Engineer: The target is an actinomycete protein with a resolvase/invertase-type recombinase catalytic domain. The site is mostly helical, with a hydrophobic surface bordered by charged residues.

The target sequence is: MCEGLGVVQHKTQAVAYVRVSSTDQNLDRQLEAIGDVDRVFQEKVSGGSRTDRSALTECIRYVRDGDVVRVASMDRLARSLGDLRDVVDEITNKGASVVFVKEQQTYSRDTDDAIGRLMLNLLGAFAEFERTLIRERQREGIRIARAAGKYKGRARKLTDEQVLEARRLVDTGVPKAAVARQFGVERTTLYRVLATDHDSEPGL

The starting design, a 71-residue minibinder with three helices, is: PNPDIVFMYIAIIDQGLEILQGNVPKEIVKKYIEFFKETVKELRELLGEEYDEYIEELEEKIEELEEKIAQ

Here is the predicted structure of the unmutated complex.
């Protein structure tokens, strides 16, 4: 009654959380990766100050049941596994979901895929483990950026089944770059595999 | 699954195991070693054979820790 065009007031929203250290180019890359959203919450890290996360707090307060928080990568949302778990819990306890674009992971209260459930369990257990280590003054918590970099550039091979599926997707018109992202390989690895006769048995 | 997330899993577990191999009381090692053992087992069941090399490295570290706390 009070609002004749109330259609838009209860649609689910997508929001972006971005965290930049110093350059506008970094912001533009994160927003391009995240895509179109209804609102952007931006955190700037000045010099060495890292204690105030007012934009993240506002983002968490803003989202409601069914909303989506899009983040370019996990290390933009949190620096440690304990911090990551706490933030993801705050968002999902409100009924919203979190999408990490780089990692191609979505977390919600009802995450039901096996890898997603394992990650949620791992984050929960590691939050306690990291707190134990800090209390014992053994070290700072496990840093997400260092973990992500440890195996950076390690190539993996597609299995024979994955090669067949990749060929099927390309044959149906999916761009090769998108197929490479789907299977988590470099585009050049995919081009090389598709340019050879890997779908036939070699050596017999 | 996305290799970026899989290798993050492996690296997180590896860092945890390396901490336990260091200057950490055996009581803490005993408290957490079974958690790491079950986590690596579940991860192996969810992943394909292309990650076996990395999973086997984690399993070796767990075995070394088990030997350490048994002595």

Analyst: All structures and effects on binding here are predictions, and they may be mistaken. Each mutant is compared with the parent, meaning the best design so far, and mutations are always in the binder.

Engineer: Take P to L at position 3 with Y to E at position 54. P3 has no steady contact, while Y54 rests against target Y151 and R154, hydrogen bonding to the arginine.

Analyst: The pair is predicted to weaken binding, and the mutant has no reliable pose from which to read contacts. Losing the aromatic ring may cost more than a negative charge near target R154 returns.

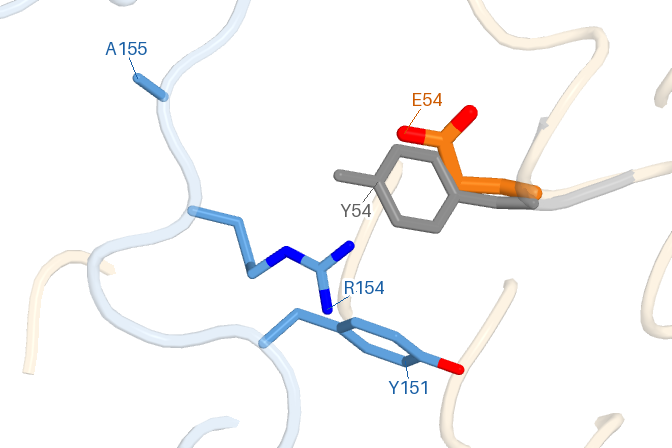
Y to E at position 54, overlaid on the parent's pose near target Y151 and R154, with the old side chain gray, the new one orange and target residues blue. Throughout, dashed lines are the polar contacts of just the one model drawn; only those that persist from model to model count as bonds in the text.

Engineer: What about F to K at position 7 and G to L at position 16? F7 lies against target Y151, and G16 grazes target F129 and I142.

Analyst: They are predicted to weaken binding, leaving the binder's placement uncertain. Lysine gives up aromatic packing, and leucine may not fit where glycine does.

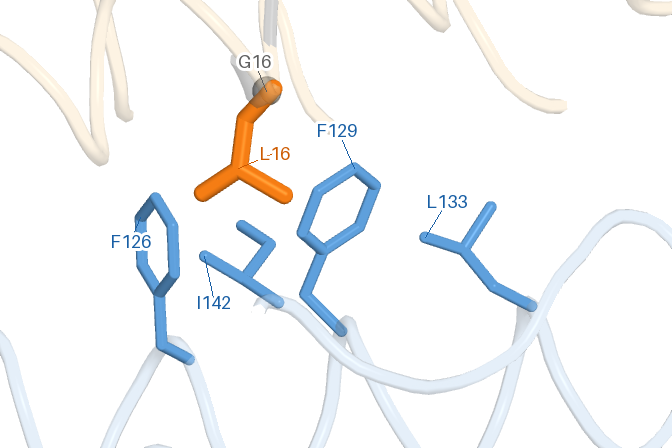
G to L at position 16, overlaid on the parent's pose near target F129 and I142.

Engineer: And A to F at position 11 with Q to Y at position 15? A11 touches target A147, K150 and Y151, and Q15 touches target I142.

Analyst: Weaker binding is predicted, with no dependable pose. Two added rings could crowd this face of the first helix.

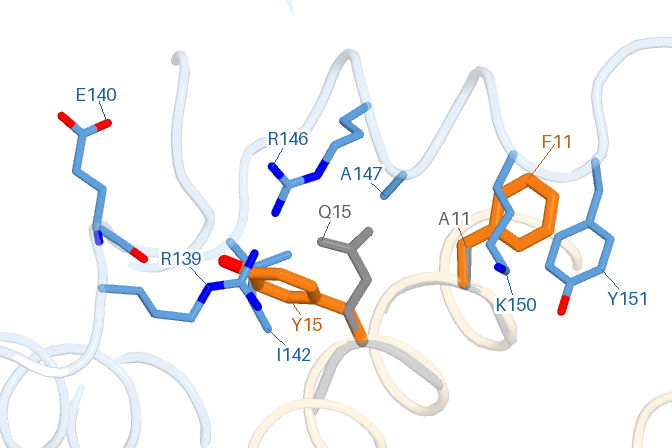
A to F at position 11 and Q to Y at position 15, overlaid on the parent's pose near target I142 and Y151.

Engineer: Consider D to Q at position 14 and I to T at position 19. D14 forms a salt bridge with target K150, and I19 meets target L133.

Analyst: These are predicted to weaken binding, and the new contacts are unclear. Glutamine lacks the bridge's charge and threonine offers less hydrophobic surface, so either might be responsible.

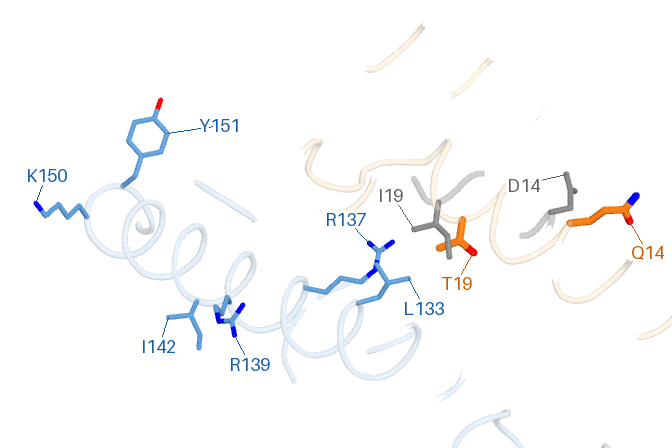
D to Q at position 14 and I to T at position 19, with target L133 and K150.

Engineer: How about I to K at position 5 and I to A at position 12? I5 touches target E103 and Q105, while I12 sits among target L81, F126 and I142.

Analyst: Binding is predicted to weaken, and no clear pose emerges. Alanine probably leaves hydrophobic space unfilled, though the lysine may contribute too.

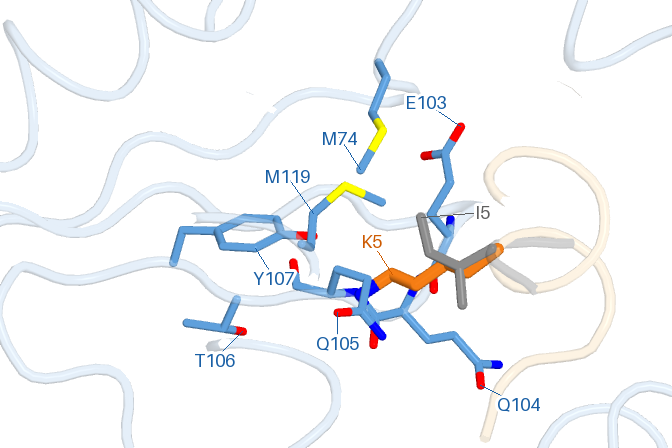
I to K at position 5, overlaid on the parent's pose near target E103 and Q105.

Engineer: Suppose we take I to W at position 12, in that same pocket, with Y to K at position 32. Y32 contacts target F129 and hydrogen bonds to target T132.

Analyst: Predicted binding is about the same, so the parent stays. W12 keeps the old partners and adds target M74, L123 and A147, and K32 retains the tyrosine's contacts. Binder Y9 loses a hydrogen bond to target I115. The pocket seems to accept extra bulk.

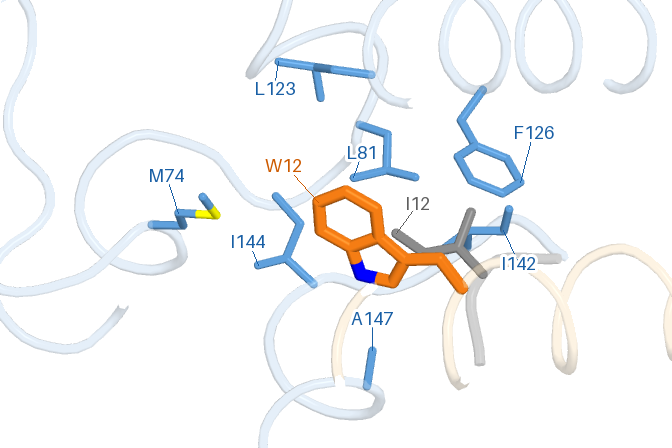
I to W at position 12, with target M74, L81, F126 and I142.

Engineer: What of F to N at position 7 and E to Y at position 50? F7 touches target Y151, and E50 has no regular partner.

Analyst: Together they are predicted to weaken binding. The pose is unresolved, but small, polar asparagine may be a poor substitute for the ring.

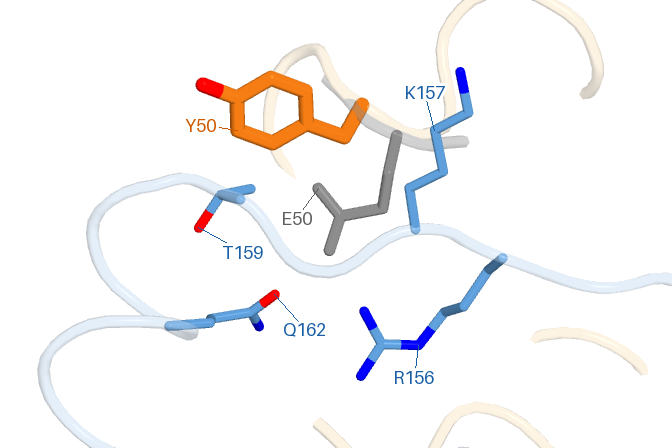
E to Y at position 50, overlaid on the parent's pose near target R156 and K157.

Engineer: Now A to R at position 11 and E to D at position 18. A11 nestles beside target K150, with which E18 forms a salt bridge.

Analyst: This mutant is predicted to bind more weakly and cannot be placed reliably. Arginine may crowd or repel that lysine, and the shorter aspartate may struggle to reach it.

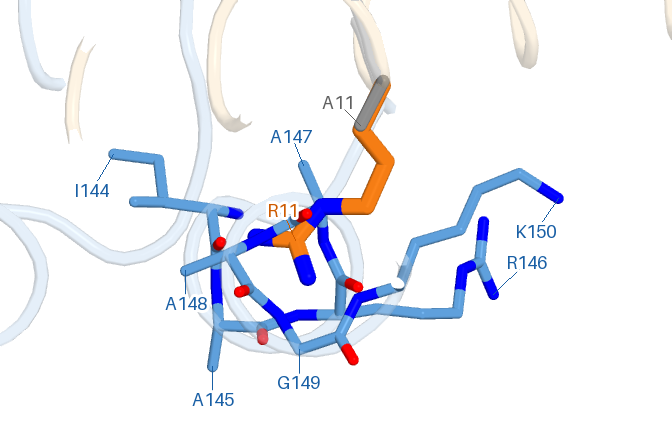
A to R at position 11, overlaid on the parent's pose near target R146, A147 and K150.

Engineer: And F to Y at position 7 with Y to K at position 9? F7 meets target Y151. Y9 lies on target I115, L118, M119 and L122, hydrogen bonding to the backbone of I115 and M119.

Analyst: The mutations are predicted to weaken binding, with no trustworthy pose. Burying a charge among those hydrophobic residues is a plausible cause, although the added hydroxyl could also matter.

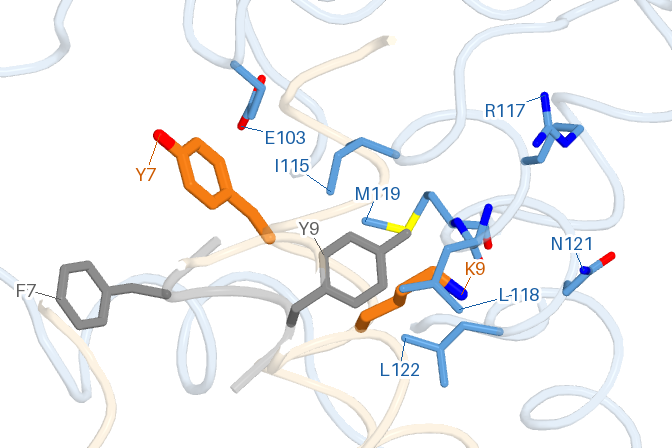
F to Y at position 7 and Y to K at position 9, overlaid on the parent's pose near target I115, L118 and M119.

Engineer: What happens with Y to M at position 32 and F to L at position 35? Y32 touches target F129 and T132, and F35 covers target L122, A125 and F126.

Analyst: Predicted binding hardly moves, and neither is kept. M32 meets target F126 and F129 without a hydrogen bond, while L35 holds target L122 and A125. Neither ring appears essential.

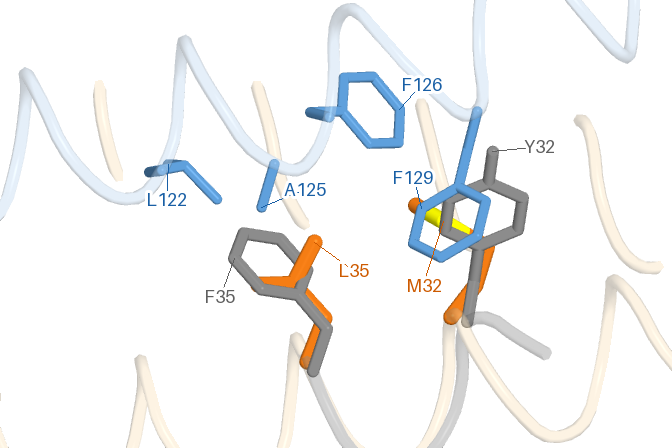
Y to M at position 32 and F to L at position 35, with the parent overlaid on the new pose near target L122, F126 and F129.

Engineer: Take M to W at position 8 with E to D at position 50. M8 touches target A148, and E50 has no steady contact.

Analyst: The pair is predicted to strengthen binding, and this mutant becomes the parent. W8 reaches target M74, L81 and M119. D50 forms a salt bridge with target K176 and a backbone hydrogen bond with target Y191. Fuller hydrophobic packing, the new polar contacts or both could explain the gain.

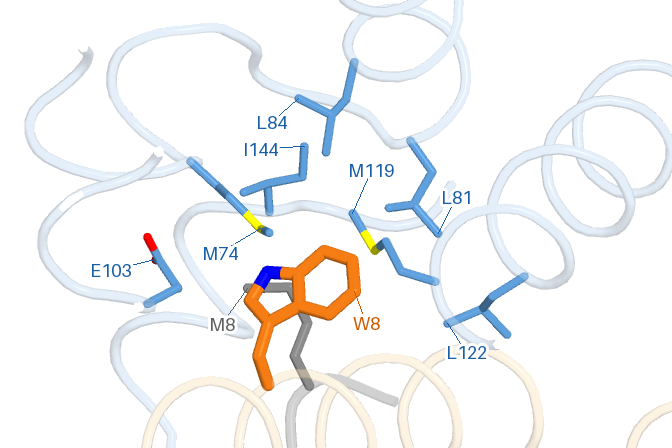
M to W at position 8, with target M74, L81 and M119.

Engineer: What about W to M at position 8, where the ring has those contacts, plus Q to M at position 21, which has no regular partner?

Analyst: That is predicted to weaken binding. M8 touches target M74, A147 and A148, and binder E18 loses a salt bridge to target R146. Since M21 also lacks a partner, losing tryptophan is the likelier cause.

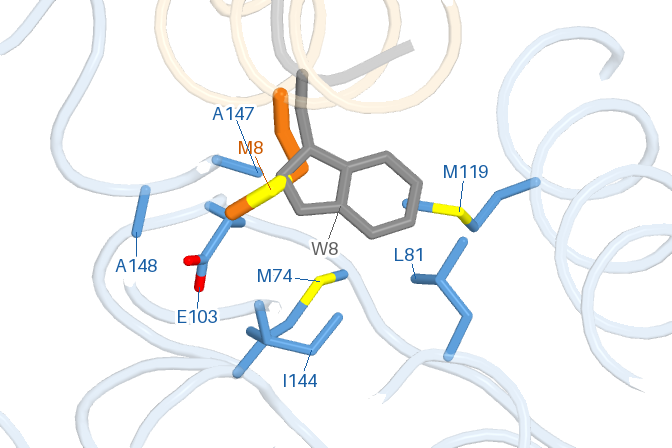
W to M at position 8, with target M74, A147 and A148.

Engineer: Consider Q to Y at position 15 and E to T at position 42. Q15 touches target I142 and R146 and hydrogen bonds to the backbone of target R143. E42 just brushes target L118.

Analyst: Binding is predicted to weaken. Y15 keeps the packing but drops the hydrogen bond, T42 settles against target L118, and binder Y9 loses its bonds to the target backbone. Those losses may outweigh the added packing.

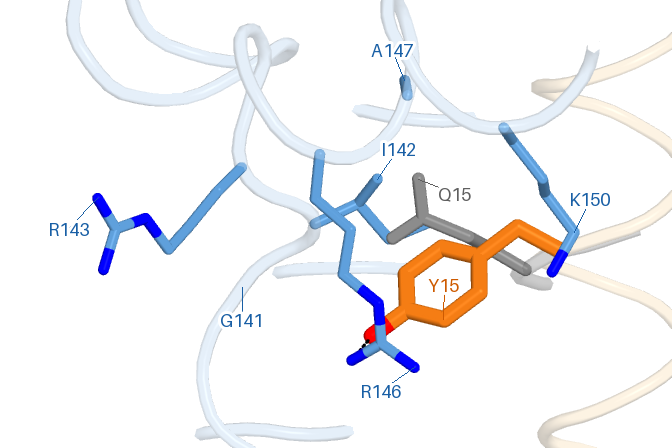
Q to Y at position 15, with target I142, R143 and R146.

Engineer: And F to V at position 7 with A to P at position 11? F7 now contacts target Y151, T188 and Y191, and A11 contacts target A147, K150 and Y151.

Analyst: They are predicted to weaken binding sharply, leaving no credible pose. Proline probably disrupts the first helix, and valine has less reach than phenylalanine.

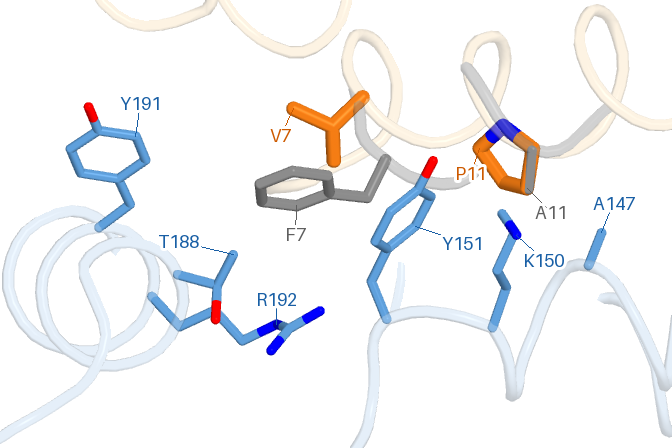
F to V at position 7 and A to P at position 11, overlaid on the parent's pose near target Y151 and Y191.

Engineer: How about E to D at position 53 and Y to L at position 54? E53 forms a salt bridge with target R187, and Y54 leans on target Y151.

Analyst: Little change in binding is predicted, so the parent stands. D53 keeps the bridge and hydrogen bonds to target Y191, while L54 touches target R187 and Y191. Binder P3 and D50 lose contacts with that tyrosine, so gains and losses may cancel.

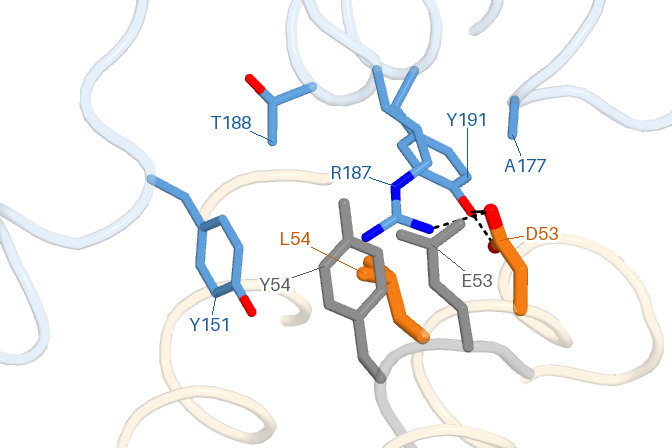
E to D at position 53 and Y to L at position 54, with target Y151, R187 and Y191.

Engineer: Now Y to M at position 9 and D to E at position 50. Y9 lies on the patch around target L118 and bonds to its backbone, while D50 engages target K176 and Y191.

Analyst: These are predicted to strengthen binding greatly, and both carry forward into the new parent. M9 contacts target I115, L118, M119 and L122 without the hydrogen bonds, and E50 has no steady partner. Binder W8 gains a hydrogen bond to target E103, and binder I5 reaches target M119. Flexible methionine may let the helix seat better, though its effect is not isolated.

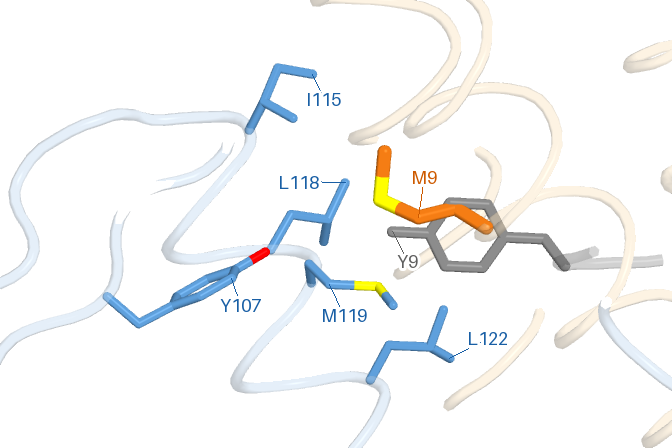
Y to M at position 9, with target I115, L118, M119 and L122.

Engineer: What of Q to R at position 15 and F to T at position 36? Q15 touches target I142, and F36 touches target F126 and F129.

Analyst: Predicted binding stays roughly level, and the parent is retained. R15 keeps its packing and forms a salt bridge with target E140, but sits near the like charge of target R146. T36 makes no lasting contact, a loss the bridge might offset.

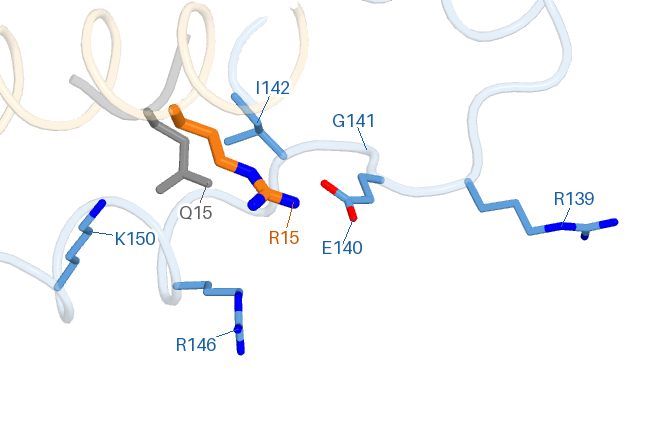
Q to R at position 15, with target E140, I142 and R146.

Engineer: And F to R at position 7 with A to S at position 11? In this parent, F7 rests on target R192 and A11 on target Y151.

Analyst: The pair is predicted to weaken binding severely. The pose shifts, neither new residue holds a contact, and binder W8 loses its hydrogen bond to target E103. Repulsion from target R192 and lost nonpolar packing may both contribute.

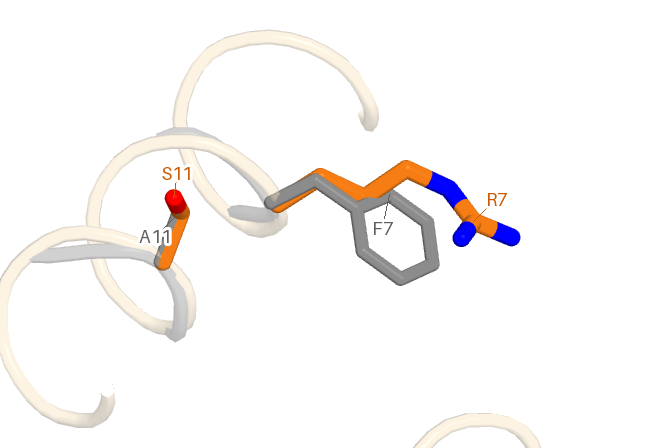
F to R at position 7 and A to S at position 11, with the parent overlaid on the new pose and no target residue near enough to draw.

Engineer: Which design comes out best?

Analyst: The one with M to W at position 8 and Y to M at position 9, position 50 having returned to glutamate. It has a confidently modelled interface and is predicted to bind far more strongly than the start.

Its sequence is: PNPDIVFWMIAIIDQGLEILQGNVPKEIVKKYIEFFKETVKELRELLGEEYDEYIEELEEKIEELEEKIAQ

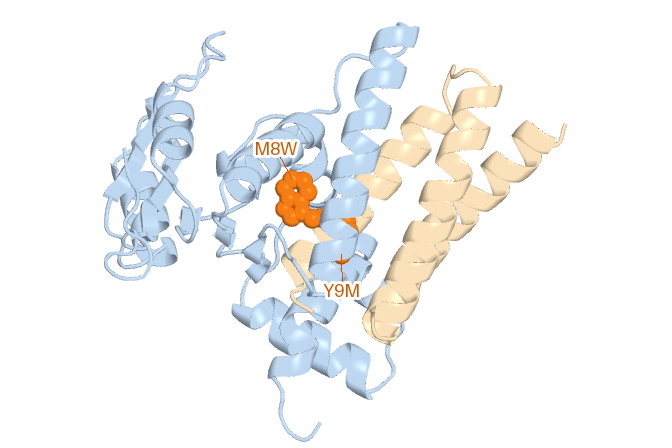
The final complex, with the target pale blue, the binder pale orange and side chains that differ from the start as orange spheres.

Engineer: So what does this target want from a binder?

Analyst: The predictions favor a hydrophobic face on the first helix: tryptophan at position 8 near target M74 and E103, methionine at 9 on the patch around target L118, and a sizeable nonpolar residue at 12 against target L81 and F126. They also favor keeping binder F7, a small A11 and a hydrophobic I19, with acidic residues at 14 and 18 facing target K150. Binder positions 32, 35 and 36 seem more tolerant.

Because the mutations come in pairs, rules for single positions are inferences. With that caution, the predictions argue against a charge at binder position 9, shrinking position 12, polar or positive residues at 7, tyrosine at 15, and bulk or proline at 11.